# Changing an antibody Fv against a CENP-V/GFA domain protein

A lysine on one of the target's helices lay among the antibody's heavy-chain loops, with acidic, aromatic and basic side chains around it. The target was a CENP-V/GFA domain-containing protein from Ascomycota, possibly a single domain of it. All structures and changes in binding reported here were predicted, not measured.

Target sequence: MRTGYCEVPHTDRGNHSVAGIVTDEFLDFSASRGNDLRQAGLTNGCKWCLCVSRWKEAFDARTGDADPKVPKVVLRATNESALKGVPIDALTKFAVDAEAPNATSSS

Starting Fv: VH: QVQLQQSAAELARPGASVKMSCKASGYTFILHDIHWIKQRPGQGLEWIGYIDPLRDKTEYNQKFRDKTTLTADKSSSTAYMQLSSLTSEDSAVYYCARFDYYYIALDYWGQGTLVTVSA VL: QAVVTQESALTTSPGETVTLTCRSSTGAVTIDNYANWVQEKPDHLFTGLIGGASNRVPGVPARFSGSLIGDKAALTITGAQTEDEAIYFCALLYDGVDVFGGGTKLTVL

Co-folded model of the target and the binder:
Amino acid sequence: MRTGYCEVPHTDRGNHSVAGIVTDEFLDFSASRGNDLRQAGLTNGCKWCLCVSRWKEAFDARTGDADPKVPKVVLRATNESALKGVPIDALTKFAVDAEAPNATSSS
Amino acid sequence: QVQLQQSAAELARPGASVKMSCKASGYTFILHDIHWIKQRPGQGLEWIGYIDPLRDKTEYNQKFRDKTTLTADKSSSTAYMQLSSLTSEDSAVYYCARFDYYYIALDYWGQGTLVTVSA
Amino acid sequence: QAVVTQESALTTSPGETVTLTCRSSTGAVTIDNYANWVQEKPDHLFTGLIGGASNRVPGVPARFSGSLIGDKAALTITGAQTEDEAIYFCALLYDGVDVFGGGTKLTVL
Repeated sequence: MRTGYCEVPHTDRGNHSVAGIVTDEFLDFSASRGNDLRQAGLTNGCKWCLCVSRWKEAFDARTGDADPKVPKVVLRATNESALKGVPIDALTKFAVDAEAPNATSSS
Repeated sequence: QVQLQQSAAELARPGASVKMSCKASGYTFILHDIHWIKQRPGQGLEWIGYIDPLRDKTEYNQKFRDKTTLTADKSSSTAYMQLSSLTSEDSAVYYCARFDYYYIALDYWGQGTLVTVSA
Repeated sequence: QAVVTQESALTTSPGETVTLTCRSSTGAVTIDNYANWVQEKPDHLFTGLIGGASNRVPGVPARFSGSLIGDKAALTITGAQTEDEAIYFCALLYDGVDVFGGGTKLTVL
């Protein structure tokens, strides 16, 4: 989202609610799973509103908590609708702003 | 054990309204949308709409916008659908189904509520 | 006015591989149609099988798989079993509205 917040309109069946910072490792992994975000112009370091299932897919495939495959999360820009696909503890584990006053976990 | 338990069959007259329920159990109610689907013999399945209890929002198939009202009671984990101004075209089995955003799927379905509209 | 078309009936035998298809009147089916596959067994018993074209719902047997093949969504049953005899519906998303196909009656003899 260009607004700095994932707004997730109700017509968004993909639920693009996770504000993530993509990596080359995520882009490669997600492309191998049929989600080629490089075709949408994304490169390493881009901020993007990710489909919750694609973020969780990378999270579940991680080899540890330092695995660069899992995009870091900006909680203050993540829509609460993300909770319909992943638990808050998973998002918080990879958050760059876990102690931010406007984090979705504060709702 | 996710379950969606729907209310009993309804027999109604033309012009009346009916309100049916879908009681959810075995999961956190507000974390899944509830979709509603109509099944008539020979007409297949028609999607009616859904309710998002997390954000208190509804979406409708425009065909059903003036016919249906979707609501939810979070304290009882129950979704409701009201049909108004009934006609014989409303005679059908109505299903609620849970939507899971991880699998992007209508994963669990209720057993259906039969509505019969007769003069 | 999107129309979703499925085979009306298919017959297979135990152990055979069968593929059911789901065609869109508006063009090729893509990932953005979020194809869903559901199974209806007797007495209105509906079970979700596949979402997002290829995501198997937990608890669904591994012989069921979903894919996009040649402009269509497809449900493949690899090694069909007698209990797979059922009606299978697909649904495709168009501008926020799900549209169901007419259903395929699968007979396993």

Residues were numbered sequentially along each chain, not by an antibody scheme. The lysine was target K84, and the site also included a loop bearing target H10 and R13. Each trial was made on the incumbent, the best design up to that point.

## Trial 1: heavy-chain D33→Q

The predicted outcome of D33→Q for engagement of the target was a large loss. In CDR-H1, D33 had formed a salt bridge with target K84. Glutamine can hydrogen-bond but has no charge, which may be why the variant could not be placed reliably. The starting design remained the incumbent.

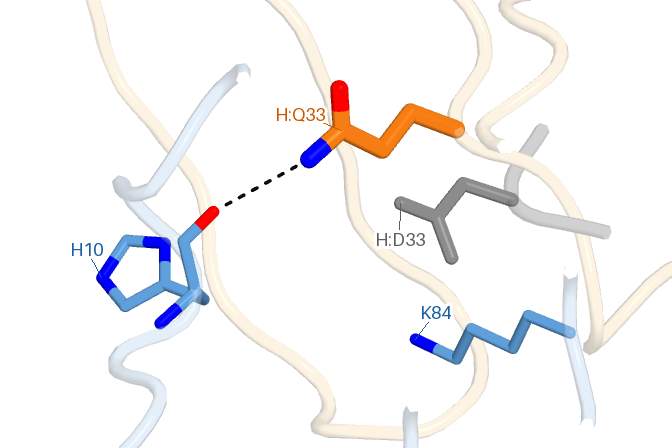
Heavy-chain D33→Q is shown with the old side chain gray, the new one orange, and target H10 and K84 blue. These views use one predicted model apiece and draw its polar contacts as dashes; the text follows the consensus of the predictions, so the two can differ.

## Trial 2: heavy-chain I30→V, light-chain Y34→K

Bearing I30→V and Y34→K, the binder was predicted to bind far less strongly. Heavy-chain I30 had only grazed target K84, whereas light-chain Y34 had rested against target R13 and G14. A lysine beside that arginine could have been repelled, but the new pose was uncertain and neither change was tested alone.

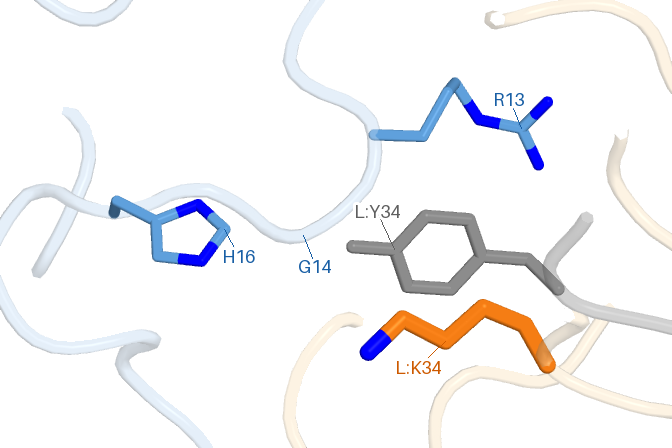
Light-chain Y34→K is shown with target R13, G14 and H16.

## Trial 3: heavy-chain R55→T and K57→T

According to the prediction, the double threonine variant bound far worse than the incumbent. In CDR-H2, R55 had hydrogen-bonded to the backbone of target V8 and touched target E80, while its neighbor K57 lay against target H10. Threonines may have been too short to preserve these contacts, though no dependable pose showed this.

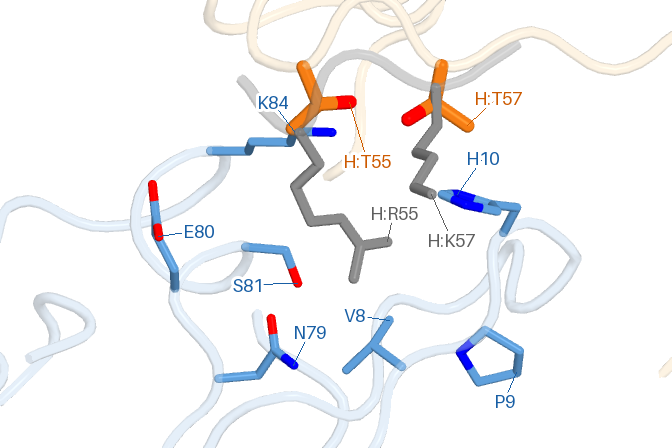
Heavy-chain R55→T and K57→T appear with target V8, H10, E80 and K84.

## Trial 4: heavy-chain K57→E

Relative to the incumbent, K57→E did not appreciably alter the modelled association and was not kept. Glutamate leaned on target H10 as lysine had, suggesting that the sign of the charge mattered little here.

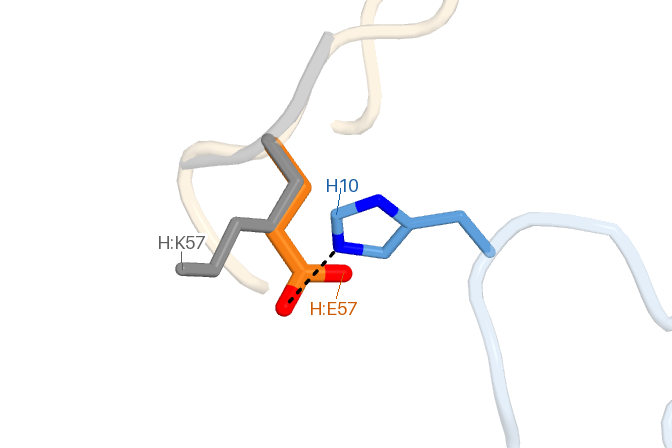
Heavy-chain K57→E is shown beside target H10.

## Trial 5: heavy-chain D33→R

The computed outcome of D33→R was a large loss of engagement, with no settled pose. Arginine put a positive charge where aspartate had paired with target K84, plausibly turning attraction into repulsion.

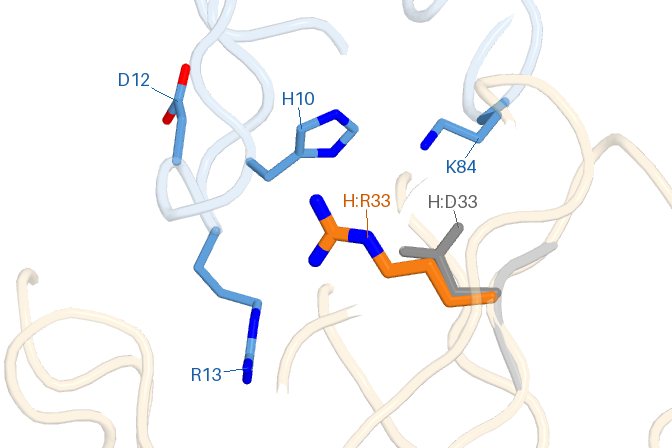
Heavy-chain D33→R is overlaid on the earlier design's pose, with target H10, D12, R13 and K84.

## Trial 6: heavy-chain D33→Y, light-chain L93→F

With D33→Y and L93→F, the binder was expected to bind much less strongly, and its placement was unreliable. Tyrosine removed an acidic partner of target K84, while phenylalanine enlarged the CDR-L3 side chain touching target R13. The earlier heavy-chain D33 results suggested that the lost charge could suffice, leaving the light-chain contribution unknown.

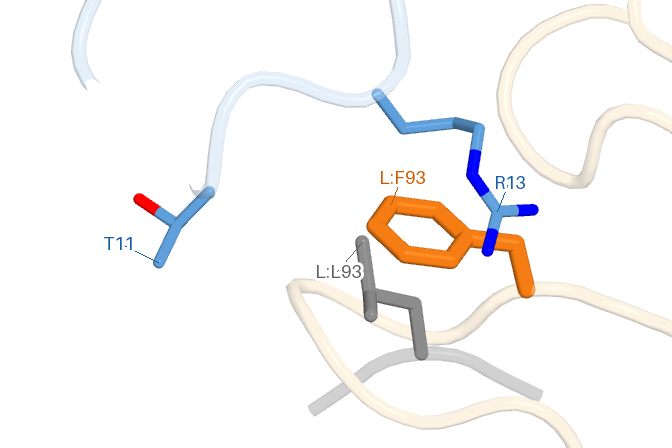
Light-chain L93→F appears with target T11 and R13.

## Trial 7: heavy-chain F99→E and Y101→F

The prediction had the F99→E, Y101→F variant binding far worse than the incumbent. In CDR-H3, F99 had lain against target R13, and Y101 against target N15 and K84. An acid near arginine might seem favorable, but aromatic rings also suit arginine's flat, charged tip. Without a trustworthy pose or single changes, the lost ring and lost hydroxyl could not be weighed separately.

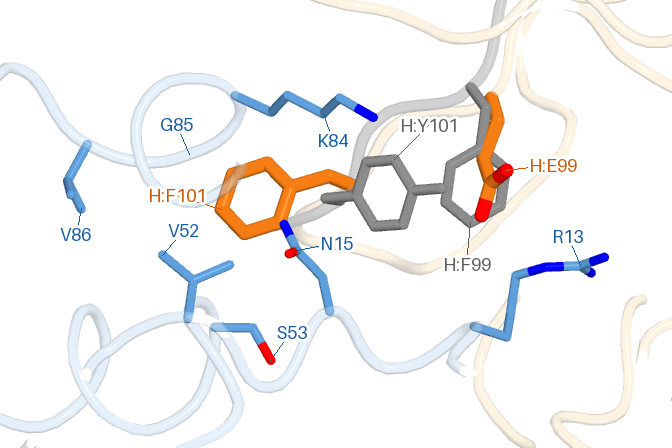
Heavy-chain F99→E and Y101→F are shown with target R13, N15 and K84.

## Trial 8: heavy-chain D33→W and L54→H

Relative to the incumbent, D33→W with L54→H greatly weakened the predicted association and left the pose unresolved. Both positions bordered target K84, and the leucine had also touched target E80. Losing the salt bridge was a likely cause, perhaps compounded by crowding from the new rings.

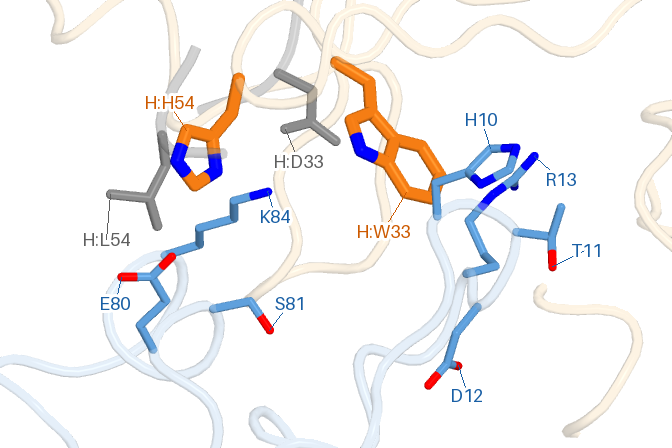
Heavy-chain D33→W and L54→H appear with target H10, R13, E80 and K84.

## Trial 9: heavy-chain D52→A and R55→K

For predicted engagement, the outcome of D52→A with R55→K was a large loss. Alanine could not keep the salt bridge from heavy-chain D52 to target K84, and lysine may not have reproduced arginine's hydrogen bond to target V8. No credible pose emerged, and either change could have been responsible.

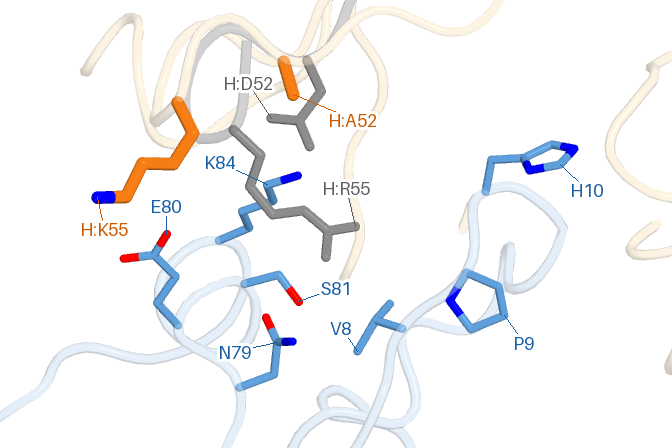
Heavy-chain D52→A and R55→K are shown with target V8, H10, E80 and K84.

## Trial 10: heavy-chain D33→V, light-chain Y34→Q

Carrying D33→V and Y34→Q, the binder was computed to bind far less strongly, with no clear placement. It had given up both an acid facing target K84 and a ring against target R13 and G14, possibly loosening both parts of the site.

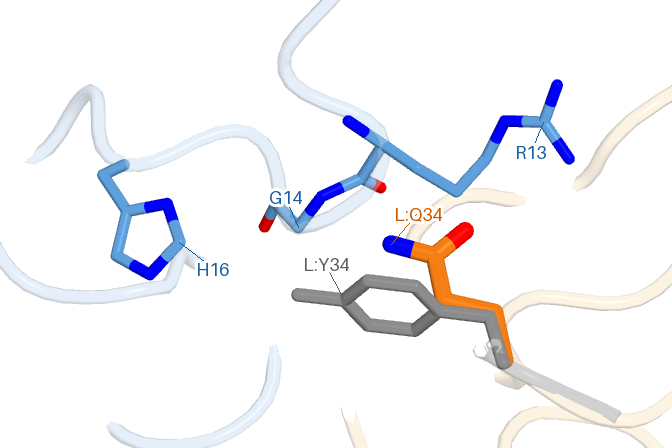
Light-chain Y34→Q is overlaid on the earlier design's pose, with target R13, G14 and H16.

## Trial 11: heavy-chain D33→S

According to the prediction, the D33→S variant bound far worse than the incumbent, again without a reliable pose. Serine is small, so crowding was an unlikely explanation. Together with glutamine and arginine, it pointed to a need for negative charge opposite target K84.

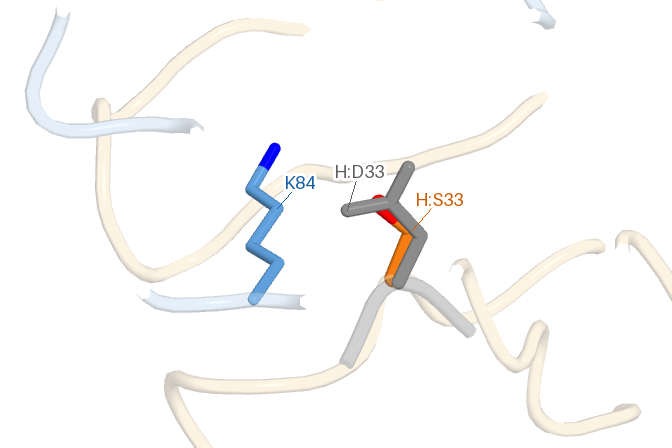
Heavy-chain D33→S is shown beside target K84.

## Trial 12: heavy-chain L31→I and Y101→R

Compared with the incumbent, L31→I with Y101→R sharply weakened the modelled association. The leucine had made a hydrophobic contact with target L83, and the tyrosine had bordered target N15 and K84. Adding positive charge near that lysine seemed the harsher change, but the pose was uncertain and isoleucine's branching could also have mattered.

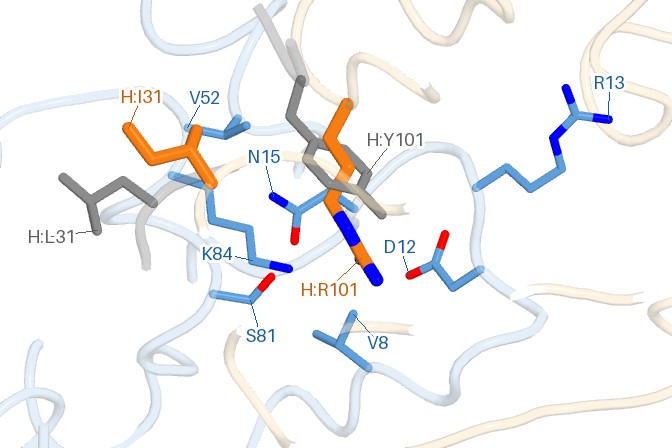
Heavy-chain L31→I and Y101→R appear with target R13, N15, S81 and K84.

## Trial 13: heavy-chain L54→F and Y102→D

The expected outcome of L54→F with Y102→D was a large loss of engagement. The tyrosine had lain along a target helix, touching S53 and K56 and hydrogen-bonding to D60. Aspartate offered less surface and might have repelled target D60, while phenylalanine added bulk near target E80 and K84. No firm pose distinguished these explanations.

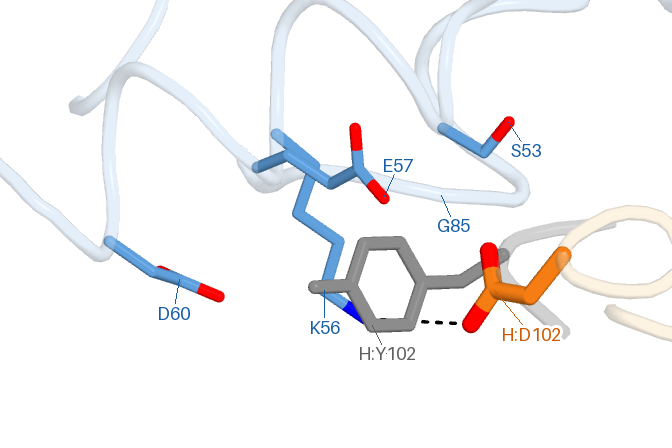
Heavy-chain Y102→D is shown with target S53, K56, E57 and D60.

## Trial 14: heavy-chain K57→H

Bearing K57→H, the binder was predicted to bind more strongly, and it replaced the starting design as the incumbent. Histidine touched target H10, just as lysine and glutamate had. Ring-to-ring packing may have helped, although the contacts alone did not explain the gain.

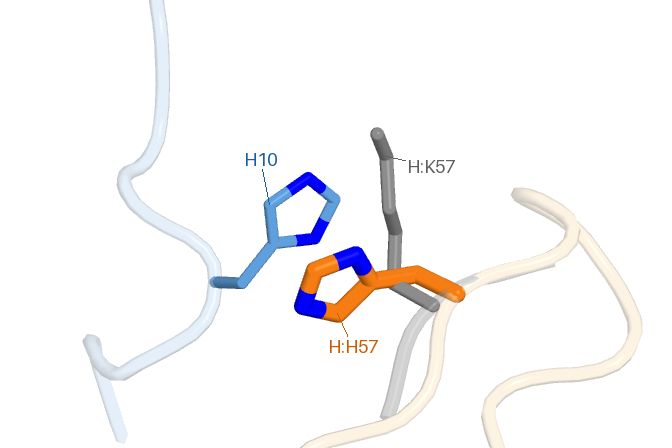
Heavy-chain K57→H is shown beside target H10.

## Trial 15: heavy-chain F99→V, light-chain D98→Y

The F99→V, D98→Y variant was predicted to bind far worse than the new incumbent and was dropped. Target R13 had rested against heavy-chain F99 and formed a salt bridge with light-chain D98. Removing the ring and the acid together probably left it poorly held, and the variant could not be placed with confidence.

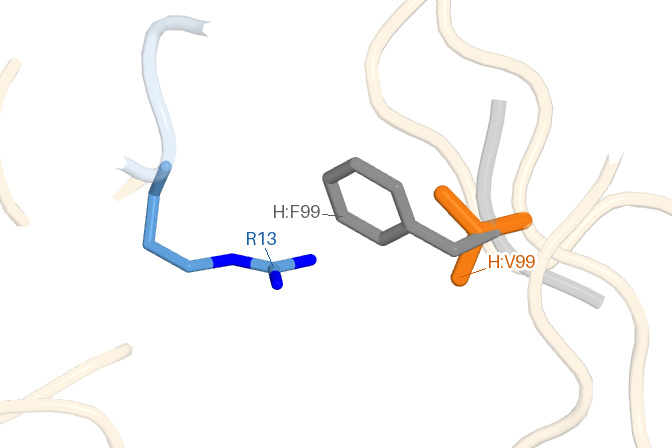
Heavy-chain F99→V appears with target R13.

## Trial 16: heavy-chain L106→F, light-chain A53→T

Relative to the incumbent, L106→F with A53→T strengthened the computed association, and both were carried forward. Neither position, in CDR-H3 and CDR-L2 respectively, touched the target consistently before or after. The contacts thus offered no explanation, though better support for the loops was conceivable.

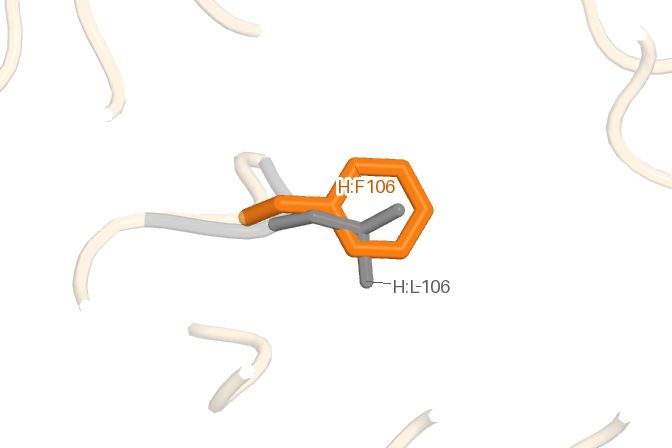
Heavy-chain L106→F is shown with no target residue near enough to draw.

## Trial 17: heavy-chain P53→I, light-chain L93→N

The predicted outcome of P53→I with L93→N was improved engagement, and both joined the incumbent. Heavy-chain position 53 made no lasting target contact either way, and light-chain N93 touched target R13 as leucine had.

Elsewhere, heavy-chain R55 gained a hydrogen bond to target H10 and contact with target S81. Heavy-chain E59 regained its starting contact with target H10, while heavy-chain I104 lost touch with target R13. Replacing the rigid proline may have let CDR-H2 settle differently, but neither change was isolated.

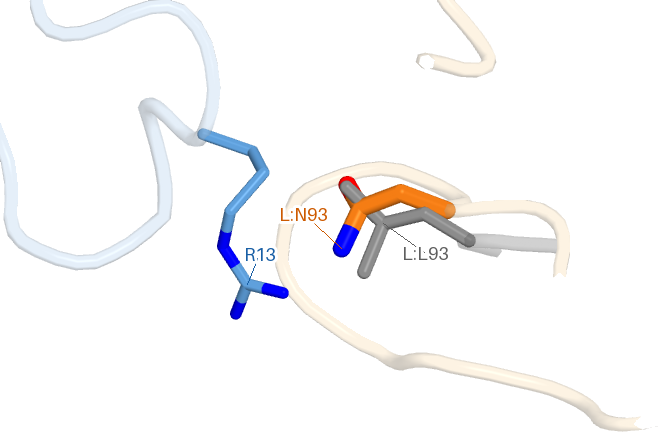
Light-chain L93→N is shown beside target R13.

## Trial 18: heavy-chain R55→Y

With R55→Y, the binder was expected to bind less strongly, and the incumbent stood. Arginine had hydrogen-bonded to target H10 and the V8 backbone while also lying against target E80 and S81. Tyrosine made only a hydrogen bond to target N79. Those losses apparently outweighed any relief from removing a positive charge near target K84.

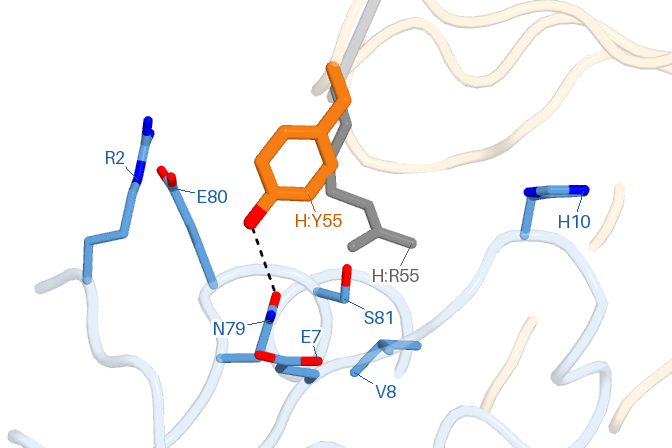
Heavy-chain R55→Y appears with target V8, H10, N79, E80 and S81.

## The final design

The best design came from trial 17 and carried heavy-chain P53→I, K57→H and L106→F with light-chain A53→T and L93→N. It was predicted to bind far better than the start, through a confidently modelled interface.

Final Fv: VH: QVQLQQSAAELARPGASVKMSCKASGYTFILHDIHWIKQRPGQGLEWIGYIDILRDHTEYNQKFRDKTTLTADKSSSTAYMQLSSLTSEDSAVYYCARFDYYYIAFDYWGQGTLVTVSA VL: QAVVTQESALTTSPGETVTLTCRSSTGAVTIDNYANWVQEKPDHLFTGLIGGTSNRVPGVPARFSGSLIGDKAALTITGAQTEDEAIYFCALNYDGVDVFGGGTKLTVL

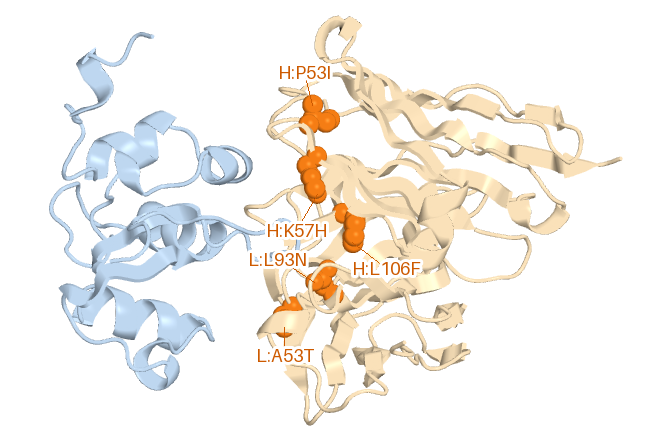
The final complex shows the target pale blue, the binder pale orange, and side chains differing from the start as orange spheres.

## What the predictions favored

The predictions favored surrounding the target's basic residues with acids and hydrophobic or aromatic surfaces. Target K84 paired with heavy-chain D33 and D52, flanked by heavy-chain L54 and Y101. The case for heavy-chain D33 was clearest, because every replacement tried alone caused a large predicted loss. Target R13 lay against heavy-chain F99 and Y101 and light-chain Y34, and paired with light-chain D98. Heavy-chain Y102 supplied a ring and a hydrogen bond to the helix bearing target K56 and D60. Evidence for these other positions came only from paired changes.

Near target H10, the predictions preferred a long hydrogen-bond donor, arginine, over tyrosine at heavy-chain 55, and histidine over lysine or glutamate at heavy-chain 57. They disfavored variants that removed the salt-bridging acids, traded contacting rings for small or charged side chains, or added positive charge beside target K84 or R13. Every predicted gain kept those acids and rings and changed the positions around them.